# Learning a binding site on adenosine deaminase, one replacement at a time

## The target and its site

The target is adenosine deaminase from Enterobacterales, an enzyme that converts adenosine to inosine; the chain used here may be only one domain of it. Every structure and every outcome below is computed, not measured, so whether any of these designs really binds is unknown.

Target sequence: MSFNPDLLKKVELHTHLDSGLSYHFIKKLVPDITPWAFCKKYIAPEKCRDLGDFLGKISPSLDLLQKKDVIADAVEDLFIQLKKDNVVYVEIRFAPLFHLRLGLSDRDIVETVIEAMRNTSVKYGIEASLILCTLRHFSEDQSLRTAYLVNEYCNYGVVALDLAADEAKYPLNAHLNAFRIVLENGGNVIAHAGEAKGAESVSETIPYGFQDASRRPGSESPGA

The binder is a minibinder of 63 residues.

Starting binder sequence: MEFKIIPIYIDGRRRIFFAFPLSPSSLDEFKSRSEEQRERILRVARKYAIPVTEEELEEYLRR

Computed backbone of the complex, before any changes:
């Protein structure tokens, strides 16, 4: 009897950089914060009901994550938490365009996160990949800008473009060109169709292969 | 948190169960990925797989 589920190694595929900051980390930046204020202001739910709920929950963290050294420290804070949870592989995601308010370029932010992930991956023994997010309410130019970053850094640990905050009132059409350029470069696209709404969002996402592959894993994969 | 168990095949045969906890969003993510993406994830996960028999796993799950 050696199978103990508390000792299981974990894979985390849906981890947001901006919504998982620890109290210890936040207190270093906001020394007067109480545990109650932290819970009220910085704890975000695992799933959000809609785009407004999502944006409201991450906004306080985004206010803090505008400088390179703070962003790098936030990456390490996340890895410390992941290590405590016995995570061995993580896919971390964030929207680069949320971190430009204090003058960082989008490349500055992505490179900062990549370097911090590489360093903390070695330090804590956790394999990591990076996913760059665009959002349903972003313009076509913003989604294309994000997609170009995915393609530019695809050999440096960026594995996918994600369309976050699935909201049916913001149709998918503004993001299709961004999906196309990532797919043409051989990259991956992730869309959270149906997370907040319904089947209509699913029908607007990347076609057939994306959905069909989700129904095939396990029993039919030879040798996998 | 609920635990999900994904069988892992070696050389076309089921040899190893890899048991890892998945939040609902992580399970949905895994299911929604292409076969190529899922295989990439499983290639990493196999490094940490716990080799158990189906009987051993079923006995544990009945507890």
């Amino acid at each position: 009897m050696s199978f103990n589920p508390d000792l299981l190694k974990k894979v985390e595929l849906h981890t947001h950089l901006d919504s998982g900051l620890s109290y210890h980390f936040i207190k270093k930046l906001v020394p007067d914060i109480t545990p109650w204020a932290f819970c009220k202001k910085y704890i975000a739910p695992e799933k959000c009901r809609d785009l407004g709920d999502f944006l409201g929950k991450i906004s306080p963290s985004l206010d803090l994550l505008q400088k390179k050294d703070v962003i790098a420290d936030a990456v390490e804070d996340l890895f410390i938490q992941l290590k405590k949870d016995n995570v061995v592989y993580v896919e971390i995601r964030f929207a680069p365009l949320f971190h430009l308010r204090l003058g960082l370029s989008d490349r500055d932010i992505v490179e900062t996160v990549i370097e911090a992930m590489r360093n903390t991956s070695v330090k804590y023994g956790i394999e990591a990949s990076l996913i760059l997010c665009t959002l349903r309410h972003f313009s076509e130019d913003q989604s294309l800008r994000t997609a170009y970053l995915v393609n530019e850094y695809c050999n440096y640990g960026v594995v996918a473009l994600d369309l976050a905050a699935d909201e049916a009132k913001y149709p998918l059409n503004a993001h299709l060109n961004a999906f196309r350029i990532v797919l043409e470069n051989g990259g991956n696209v992730i869309a959270h169709a149906g997370e907040a709404k319904g089947a209509e969002s699913v029908s607007e996402t990347i076609p057939y292969g994306f959905q069909d592959a989700s129904r095939r894993p396990g029993s039919e994969s030879p040798g996998a | 948190m609920e635990f999900k168990i994904i069988p892992i095949y070696i050389d076309g045969r089921r040899r190893i169960f890899f048991a890892f906890p998945l939040s609902p969003s992580s399970l949905d993510e895994f299911k929604s990925r292409s076969e190529e993406q899922r295989e990439r994830i499983l290639r990493v996960a196999r490094k940490y797989a716990i080799p158990v028999t189906e009987e051993e796993l079923e006995e544990y799950l009945r507890r």

The site is mixed. One side is greasy, with F3, P5, L7, L8 and L13 of the target. Beside it run strands carrying K10, V11, Y89, E91, R93 and E127, and deeper in sit H14, N188, I190 and H192. A binder therefore meets nonpolar patches, both signs of charge and two histidines within a small area.

The starting binder covers this site mostly with its first two helices. Its E29 hydrogen-bonds to target H14 and H192 and forms a salt bridge with R93. Binder R33 pairs with target E91, and K47 with E127. Binder F30 and I41 pack against L13, V44 against Y89, and Y48 against K9 and V88. At the edge, binder F3 and Y60 cover F3, P5 and L8 of the target.

In each round, replacements are made in the parent, the best design so far. A replacement is written as old residue, position, new residue, and always refers to the binder.

## Round 1: S32Y/V44H

S32Y and V44H, both on helices, are predicted to leave binding about where it was, so the parent stays. S32 has no steady contact, while Y32 lies against target A196. V44 packs on Y89; H44 keeps that and adds a hydrogen bond to E127. Elsewhere, R40 gains a salt bridge with E91, but E29 loses its hydrogen bond to H192. The new polar contacts may simply be offset by that loss.

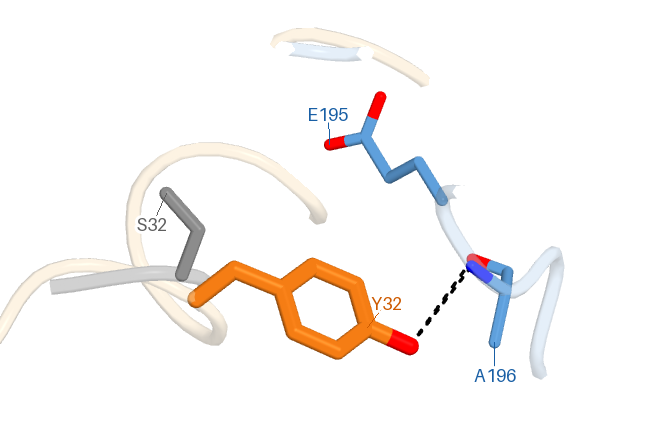
Close-up of S32Y near target E195 and A196, with the old side chain in gray, the new one in orange and target residues in blue. Each close-up shows one of several predicted models, with close polar atoms joined by dashes; the text goes by what most predictions agree on, which may be fewer bonds.

## Round 2: F3K/Y60F

F3K, in a loop near the start of the chain, and Y60F, on the last helix, make no clear difference to predicted binding. The parent is kept. F3 packs on target P5 and L8, and K3 loses both contacts. F60 still covers F3 and P5 as Y60 does, and also reaches L8. Phenylalanine is tyrosine without the hydroxyl, so it plausibly suits this greasy patch equally well.

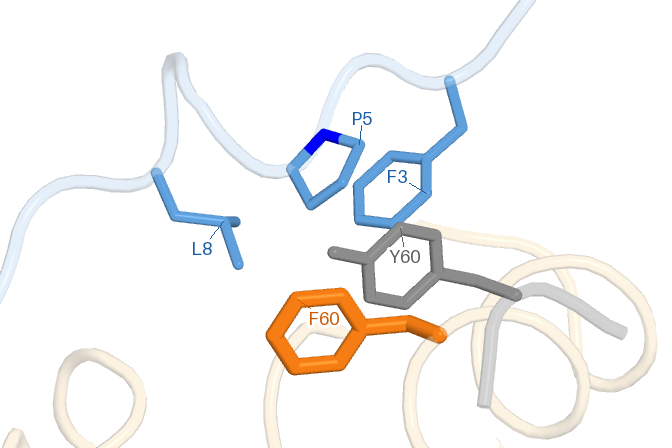
Close-up of Y60F with target F3, P5 and L8.

## Round 3: K31S/K47Y

With K31S and K47Y, on the first and second helices, predicted binding is again about level with the parent, which remains in place. Position 31 has no steady contact before or after. K47 gives up its salt bridge with target E127, and Y47 packs on S219 instead. The binder also resettles: P21 touches K9, E29 touches I190, and R33 takes over packing on N188 from Q37. These new contacts may make up for the lost charge pair.

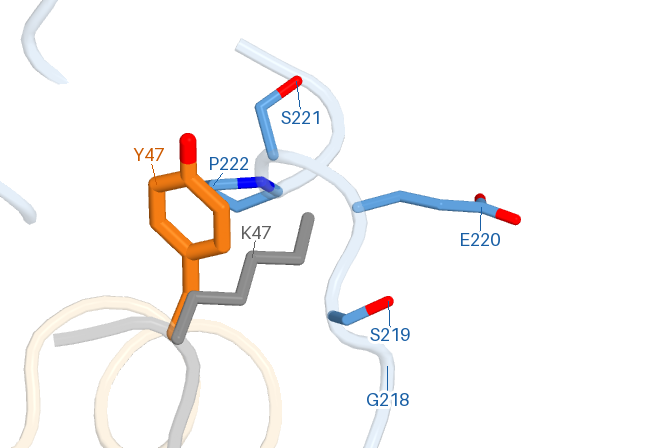
Close-up of K47Y with the target stretch G218 to P222.

## Round 4: E29G/I41N

E29G and I41N, one on each of the first two helices, are predicted to impair binding severely, and the parent stands. E29 supplies the hydrogen bonds to H14 and H192 and the salt bridge with R93; I41 packs on L13. The model no longer places the binder with confidence, so new contacts cannot be read. Glycine has no side chain with which to replace glutamate's contacts, and asparagine is a polar substitute beside a leucine. Either could contribute, and the pair cannot be separated.

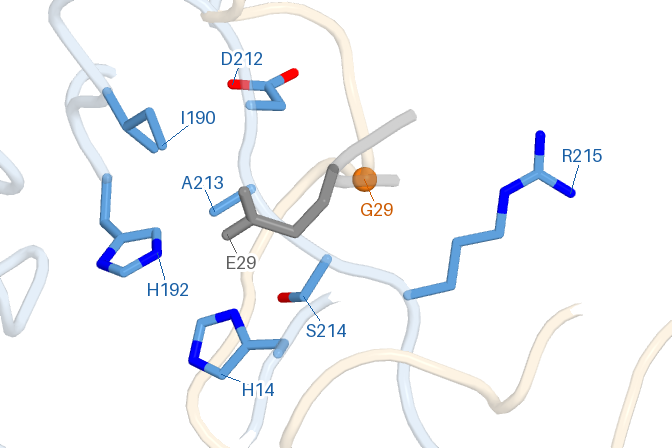
Close-up of E29G with target H14, I190, H192 and the stretch D212 to R215.

## Round 5: K31N/I50Y

K31N, on the first helix, and I50Y, on the third strand, give a design predicted to bind about as well as the parent, which is retained. Position 31 makes no steady contact in either form. I50 only grazes target F3 and L8, whereas Y50 packs on both. The larger aromatic ring probably accounts for the added contact, but it brings no clear predicted gain.

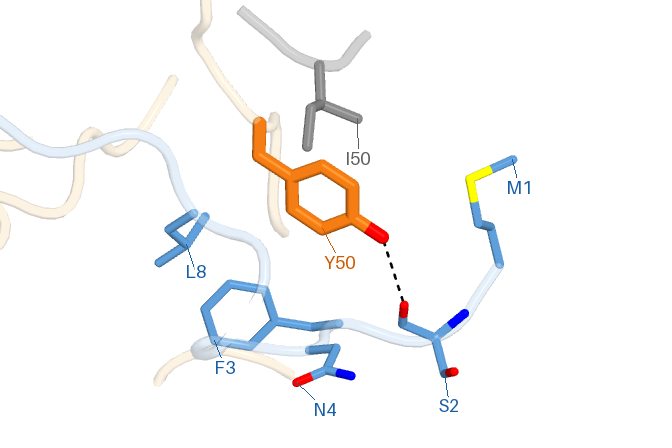
Close-up of I50Y with target M1, S2, F3, N4 and L8.

## Round 6: D11L/E29N

D11L, on the first strand, and E29N, on the first helix, are predicted to impair binding, so neither is carried forward. D11 makes only a marginal contact with target G223, while E29 bridges H14, H192 and R93. As the new pose is not confidently modelled, its contacts are not interpretable. Asparagine is both shorter than glutamate and uncharged, so it may fail to fill E29's role, though D11L could share the blame.

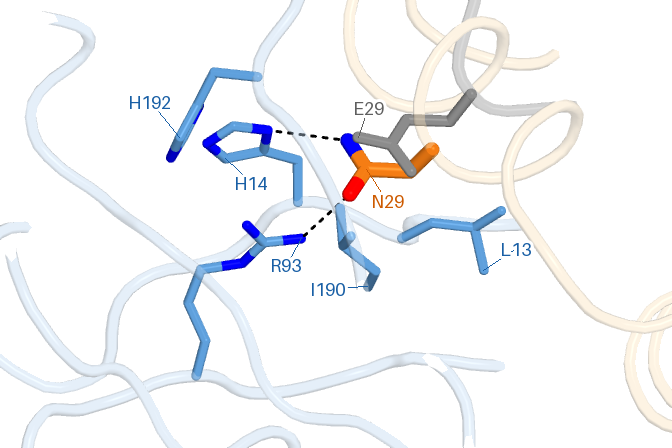
Close-up of E29N with target L13, H14, R93, I190 and H192.

## Round 7: P24S/E29D

P24S and E29D, both on the first helix, leave predicted binding roughly unchanged; the parent holds its place. Position 24 has no steady contact in either form. D29 keeps the hydrogen bond to H14 and the salt bridge with R93 but no longer touches H192. Aspartate has glutamate's charge on a shorter side chain, which probably explains why part of the network survives.

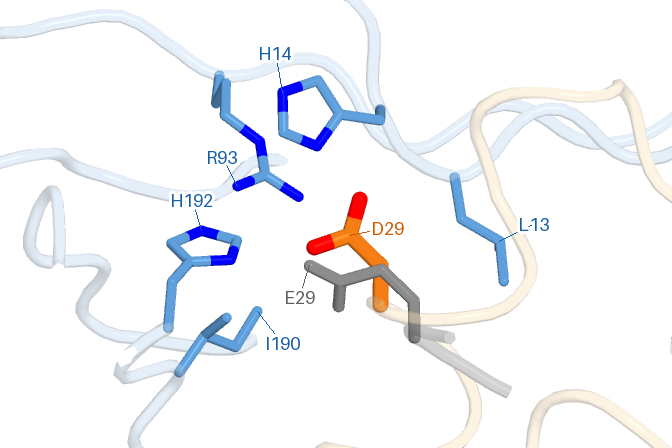
Close-up of E29D with target L13, H14, R93, I190 and H192.

## Round 8: F18V/E39K

F18V, on the second strand, and E39K, on the second helix, produce no clear change in predicted binding, and the parent carries on. F18 lies at the margin of target K9 and V11; the smaller V18 grazes only V11. Position 39 is without steady contacts throughout. Nearby, A19 gains a backbone-to-backbone hydrogen bond with V11, and P21 packs on E12. Valine's smaller size likely costs little where the original contact is already slight.

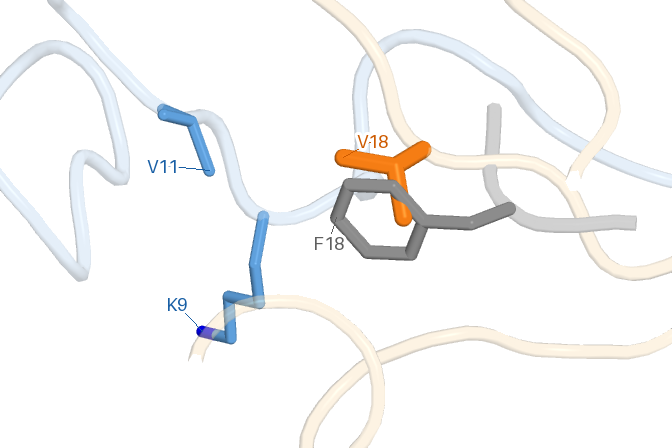
Close-up of F18V with target K9 and V11.

## Round 9: E29Y/L57I

E29Y, on the first helix, and L57I, on the last, are predicted to bind about as well as the parent, which stays unchanged. Y29 loses the salt bridge but hydrogen-bonds to target R93 and H192 and packs on L13, H14, R93, I190 and H192. S34 also gains hydrogen bonds to N188, and Q37 trades its packing there for a hydrogen bond to Y89. Tyrosine is large and has a polar hydroxyl, which may compensate for the missing charge. Position 57 has no steady contact.

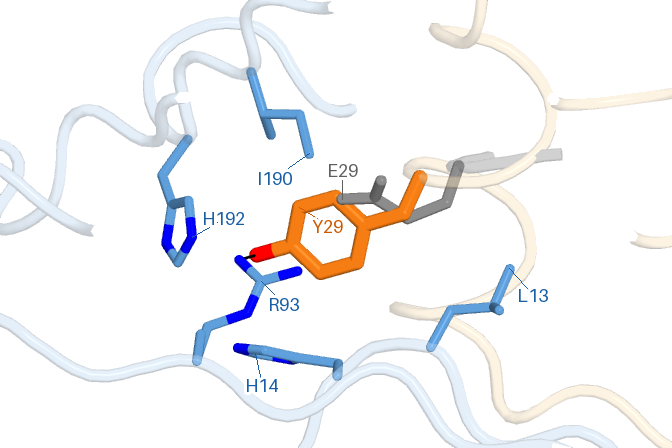
Close-up of E29Y with target L13, H14, R93, I190 and H192.

## Round 10: Y9F/F20L

Y9F and F20L, on the first and second strands, come out about even with the parent in predicted binding, and the parent is not replaced. Y9 and F9 both lack steady contacts. F20 packs on target K10 and V11, while L20 keeps only V11. Leucine is still nonpolar, so it plausibly preserves the part of the contact that matters most.

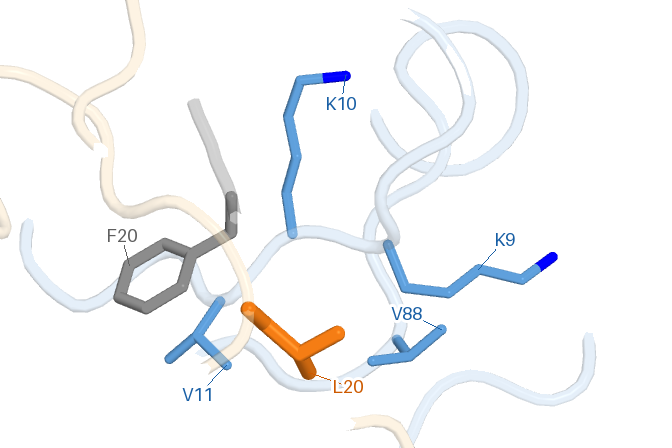
Close-up of F20L with target K9, K10, V11 and V88.

## Round 11: P21A/V52I

P21A, on the second strand, and V52I, on the third, are together predicted to improve binding, and this design becomes the parent. A21 still packs on target K10 and now forms backbone-to-backbone hydrogen bonds with K9 and V11. I52 packs on F3, where V52 has no steady contact. R40 also gains a salt bridge with E91. Proline lacks the backbone N–H that alanine has, so its removal probably helps the strands pair, but the share due to each replacement is unknown.

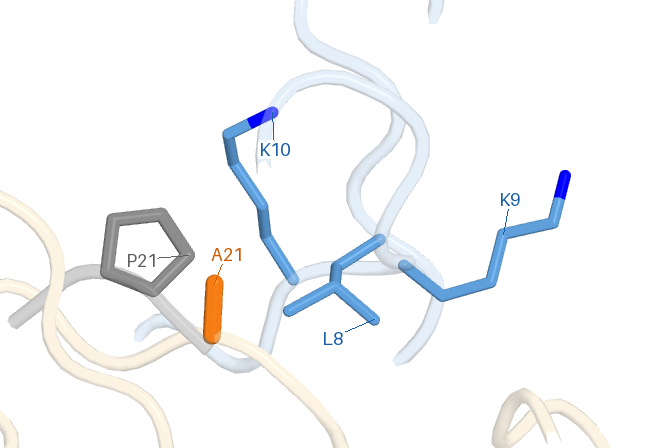
Close-up of P21A with target L8, K9 and K10.

## Round 12: R38H/K47T/Y48F

Three replacements on the second helix, R38H, K47T and Y48F, are together predicted to impair binding, so the parent from round 11 remains. T47 loses the salt bridge with target E127, and H38 loses a marginal contact with Y208. F48 still packs on K9 and V88. R40 also loses its hydrogen bond to Y89 and its salt bridge with E91. The loss of charge pairing is a likely contributor, but no single replacement can be blamed.

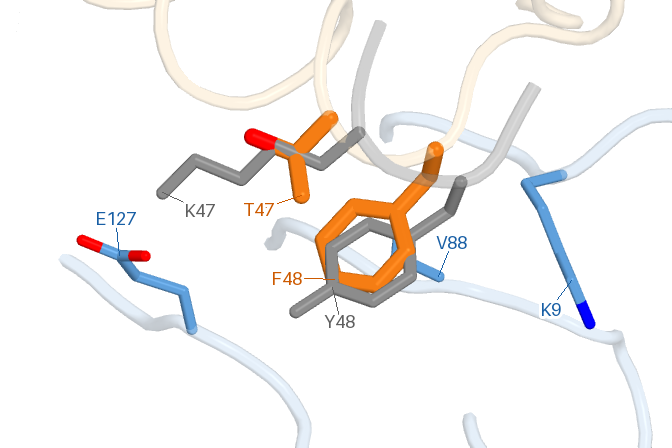
Close-up of Y48F and K47T with target K9, V88 and E127.

## Round 13: F30A/Y48F

F30A, on the first helix, and Y48F, on the second, are predicted to impair binding, and the parent is kept. F30 packs on target L13, which A30 hardly reaches. F48 holds the same packing on K9 and V88 as Y48. The lost bulk at position 30 is a reasonable suspect, although the missing hydroxyl at 48 may also matter.

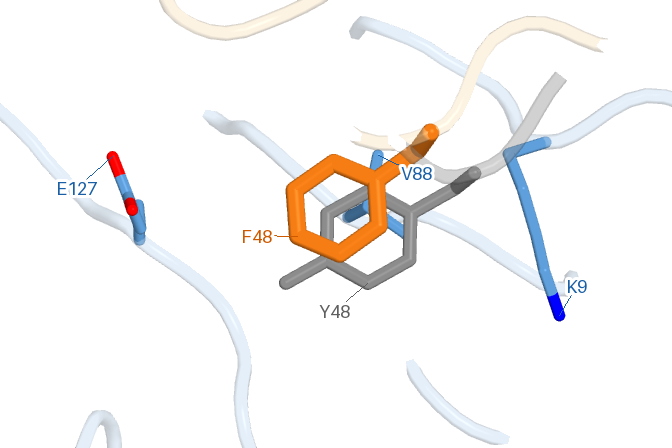
Close-up of Y48F with target K9, V88 and E127.

## Round 14: L27M/K31R

L27M and K31R, both on the first helix, barely move predicted binding, so the parent stays. In this parent, K31 packs on target E200 and hydrogen-bonds to its backbone; R31 makes only slight contacts with E200, V202 and E204. Position 27 has no steady contact. Binder M1 now packs on K10, and binder F3 on target F3. These added contacts at the edge may offset the weaker hold at 31.

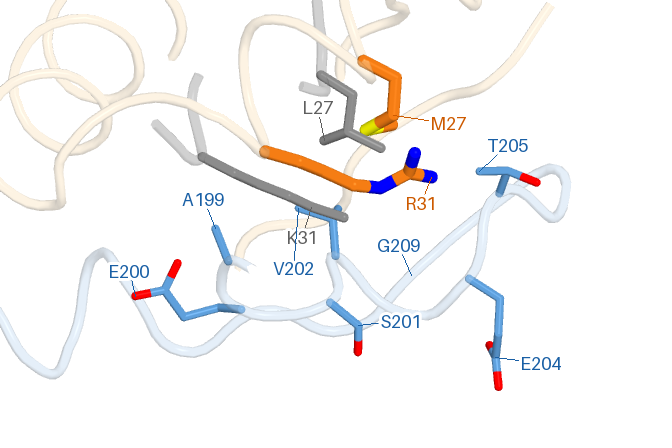
Close-up of K31R and L27M with target A199 to V202, E204, T205 and G209.

## Round 15: I8R/F30Y

I8R, on the first strand, and F30Y, on the first helix, give predicted binding close to the parent's, and the parent continues. Y30 packs on target L13 just as F30 does, probably because it keeps the aromatic ring. Position 8 has no steady contact. R40 loses its contacts with Y89 and E91, while binder M1 gains packing on K10 and Y208, and binder F3 on target F3.

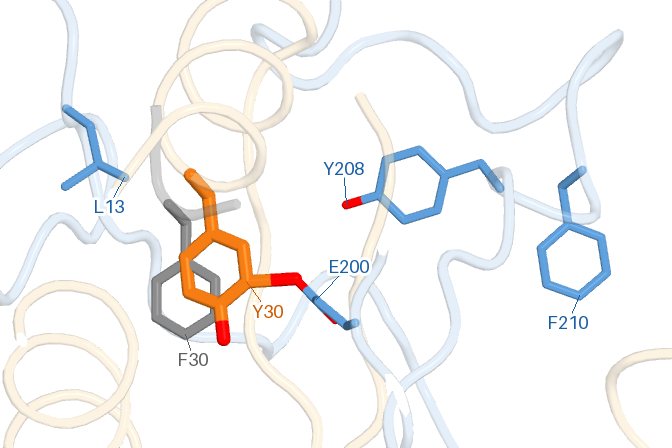
Close-up of F30Y with target L13, E200, Y208 and F210.

## Round 16: G12K/L22M/S25E

G12K in a loop, L22M on the second strand and S25E on the first helix are together predicted to improve binding, and all three enter the new parent. M22 keeps its packing on target V11 but loses L13. E25 packs on H14, as S25 does, and K12 has no steady contact. A21 no longer packs on K10. The listed contacts do not explain the gain.

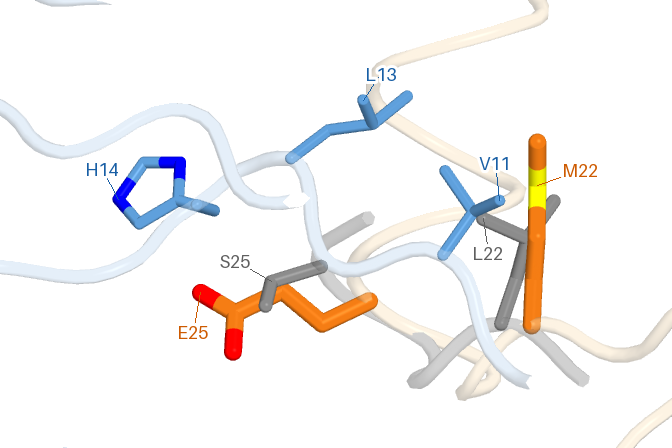
Close-up of L22M and S25E with target V11, L13 and H14.

## Round 17: F3L/F20V

F3L, in the opening loop, and F20V, on the second strand, are predicted to improve binding and are carried forward. L3 packs on target K10 as F3 does in this parent, and V20 packs on V11 as F20 does. Smaller nonpolar side chains evidently keep both modelled contacts, but that does not show why the design fares better.

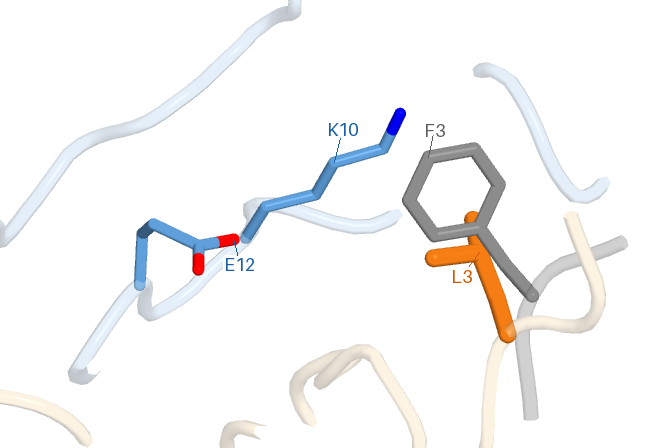
Close-up of F3L with target K10 and E12.

## Round 18: I10S/V44I

I10S, on the first strand, and V44I, on the second helix, are also predicted to improve binding, and the pair is adopted. I44 packs on target Y89 but, unlike V44, not on E127. Isoleucine offers more nonpolar surface than valine, which may suit the tyrosine ring. Position 10 has no steady contact, so its part is unclear.

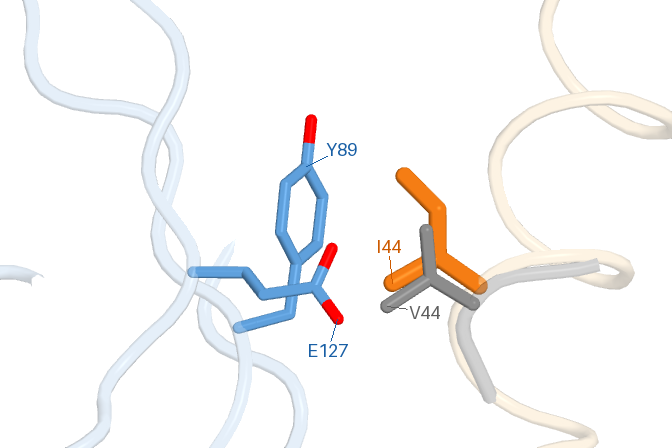
Close-up of V44I with target Y89 and E127.

## The final design

The design from round 18 is the overall best, and its predicted binding is far better than the start's. It carries F3L, I10S, G12K, F20V, P21A, L22M, S25E, V44I and V52I.

Final binder sequence: MELKIIPIYSDKRRRIFFAVAMSPESLDEFKSRSEEQRERILRIARKYAIPITEEELEEYLRR

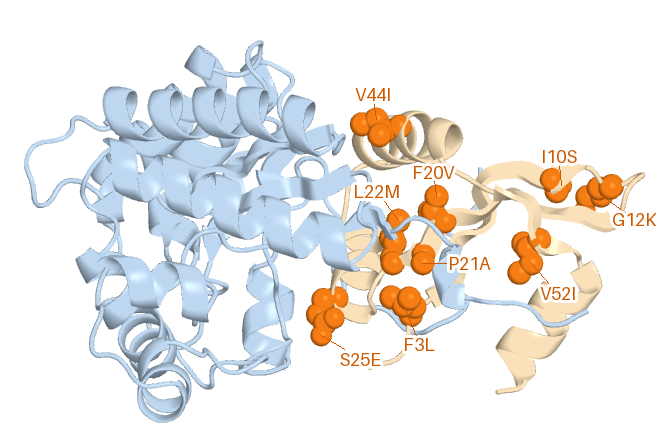
The whole final complex, with the target in pale blue, the binder in pale orange and the side chains that differ from the start as orange spheres.

## What this target wants from a binder

The predictions favor a side chain at position 29 that can engage H14 and R93. Glutamate does this and also reaches H192; aspartate and tyrosine hold predicted binding level through partly different contacts. Glycine and asparagine are best avoided, though each was tested alongside another replacement.

Around L13, the predictions favor nonpolar bulk. At position 30 either phenylalanine or tyrosine serves, while alanine appears in a weaker design. I41 packs here too, and asparagine there is a risk, though not one tested alone. Against Y89, isoleucine at 44 is the favored choice.

Along the target strand at K9 and V11, alanine at 21 allows backbone pairing that the starting proline does not show, and a small nonpolar residue such as valine suits position 20. Near F3, P5 and L8, the final binder relies on I5, I50, I52 and Y60, mostly nonpolar side chains for a mostly nonpolar patch.

Charge should be matched to charge: R33 and R40 face E91, and K47 faces E127. The K47 pair is not strictly essential, since tyrosine there holds level, but threonine appears in a weaker design. Y48 is worth keeping, because phenylalanine occurs in two weaker designs, never by itself. In the final model, Y48 also hydrogen-bonds to E127.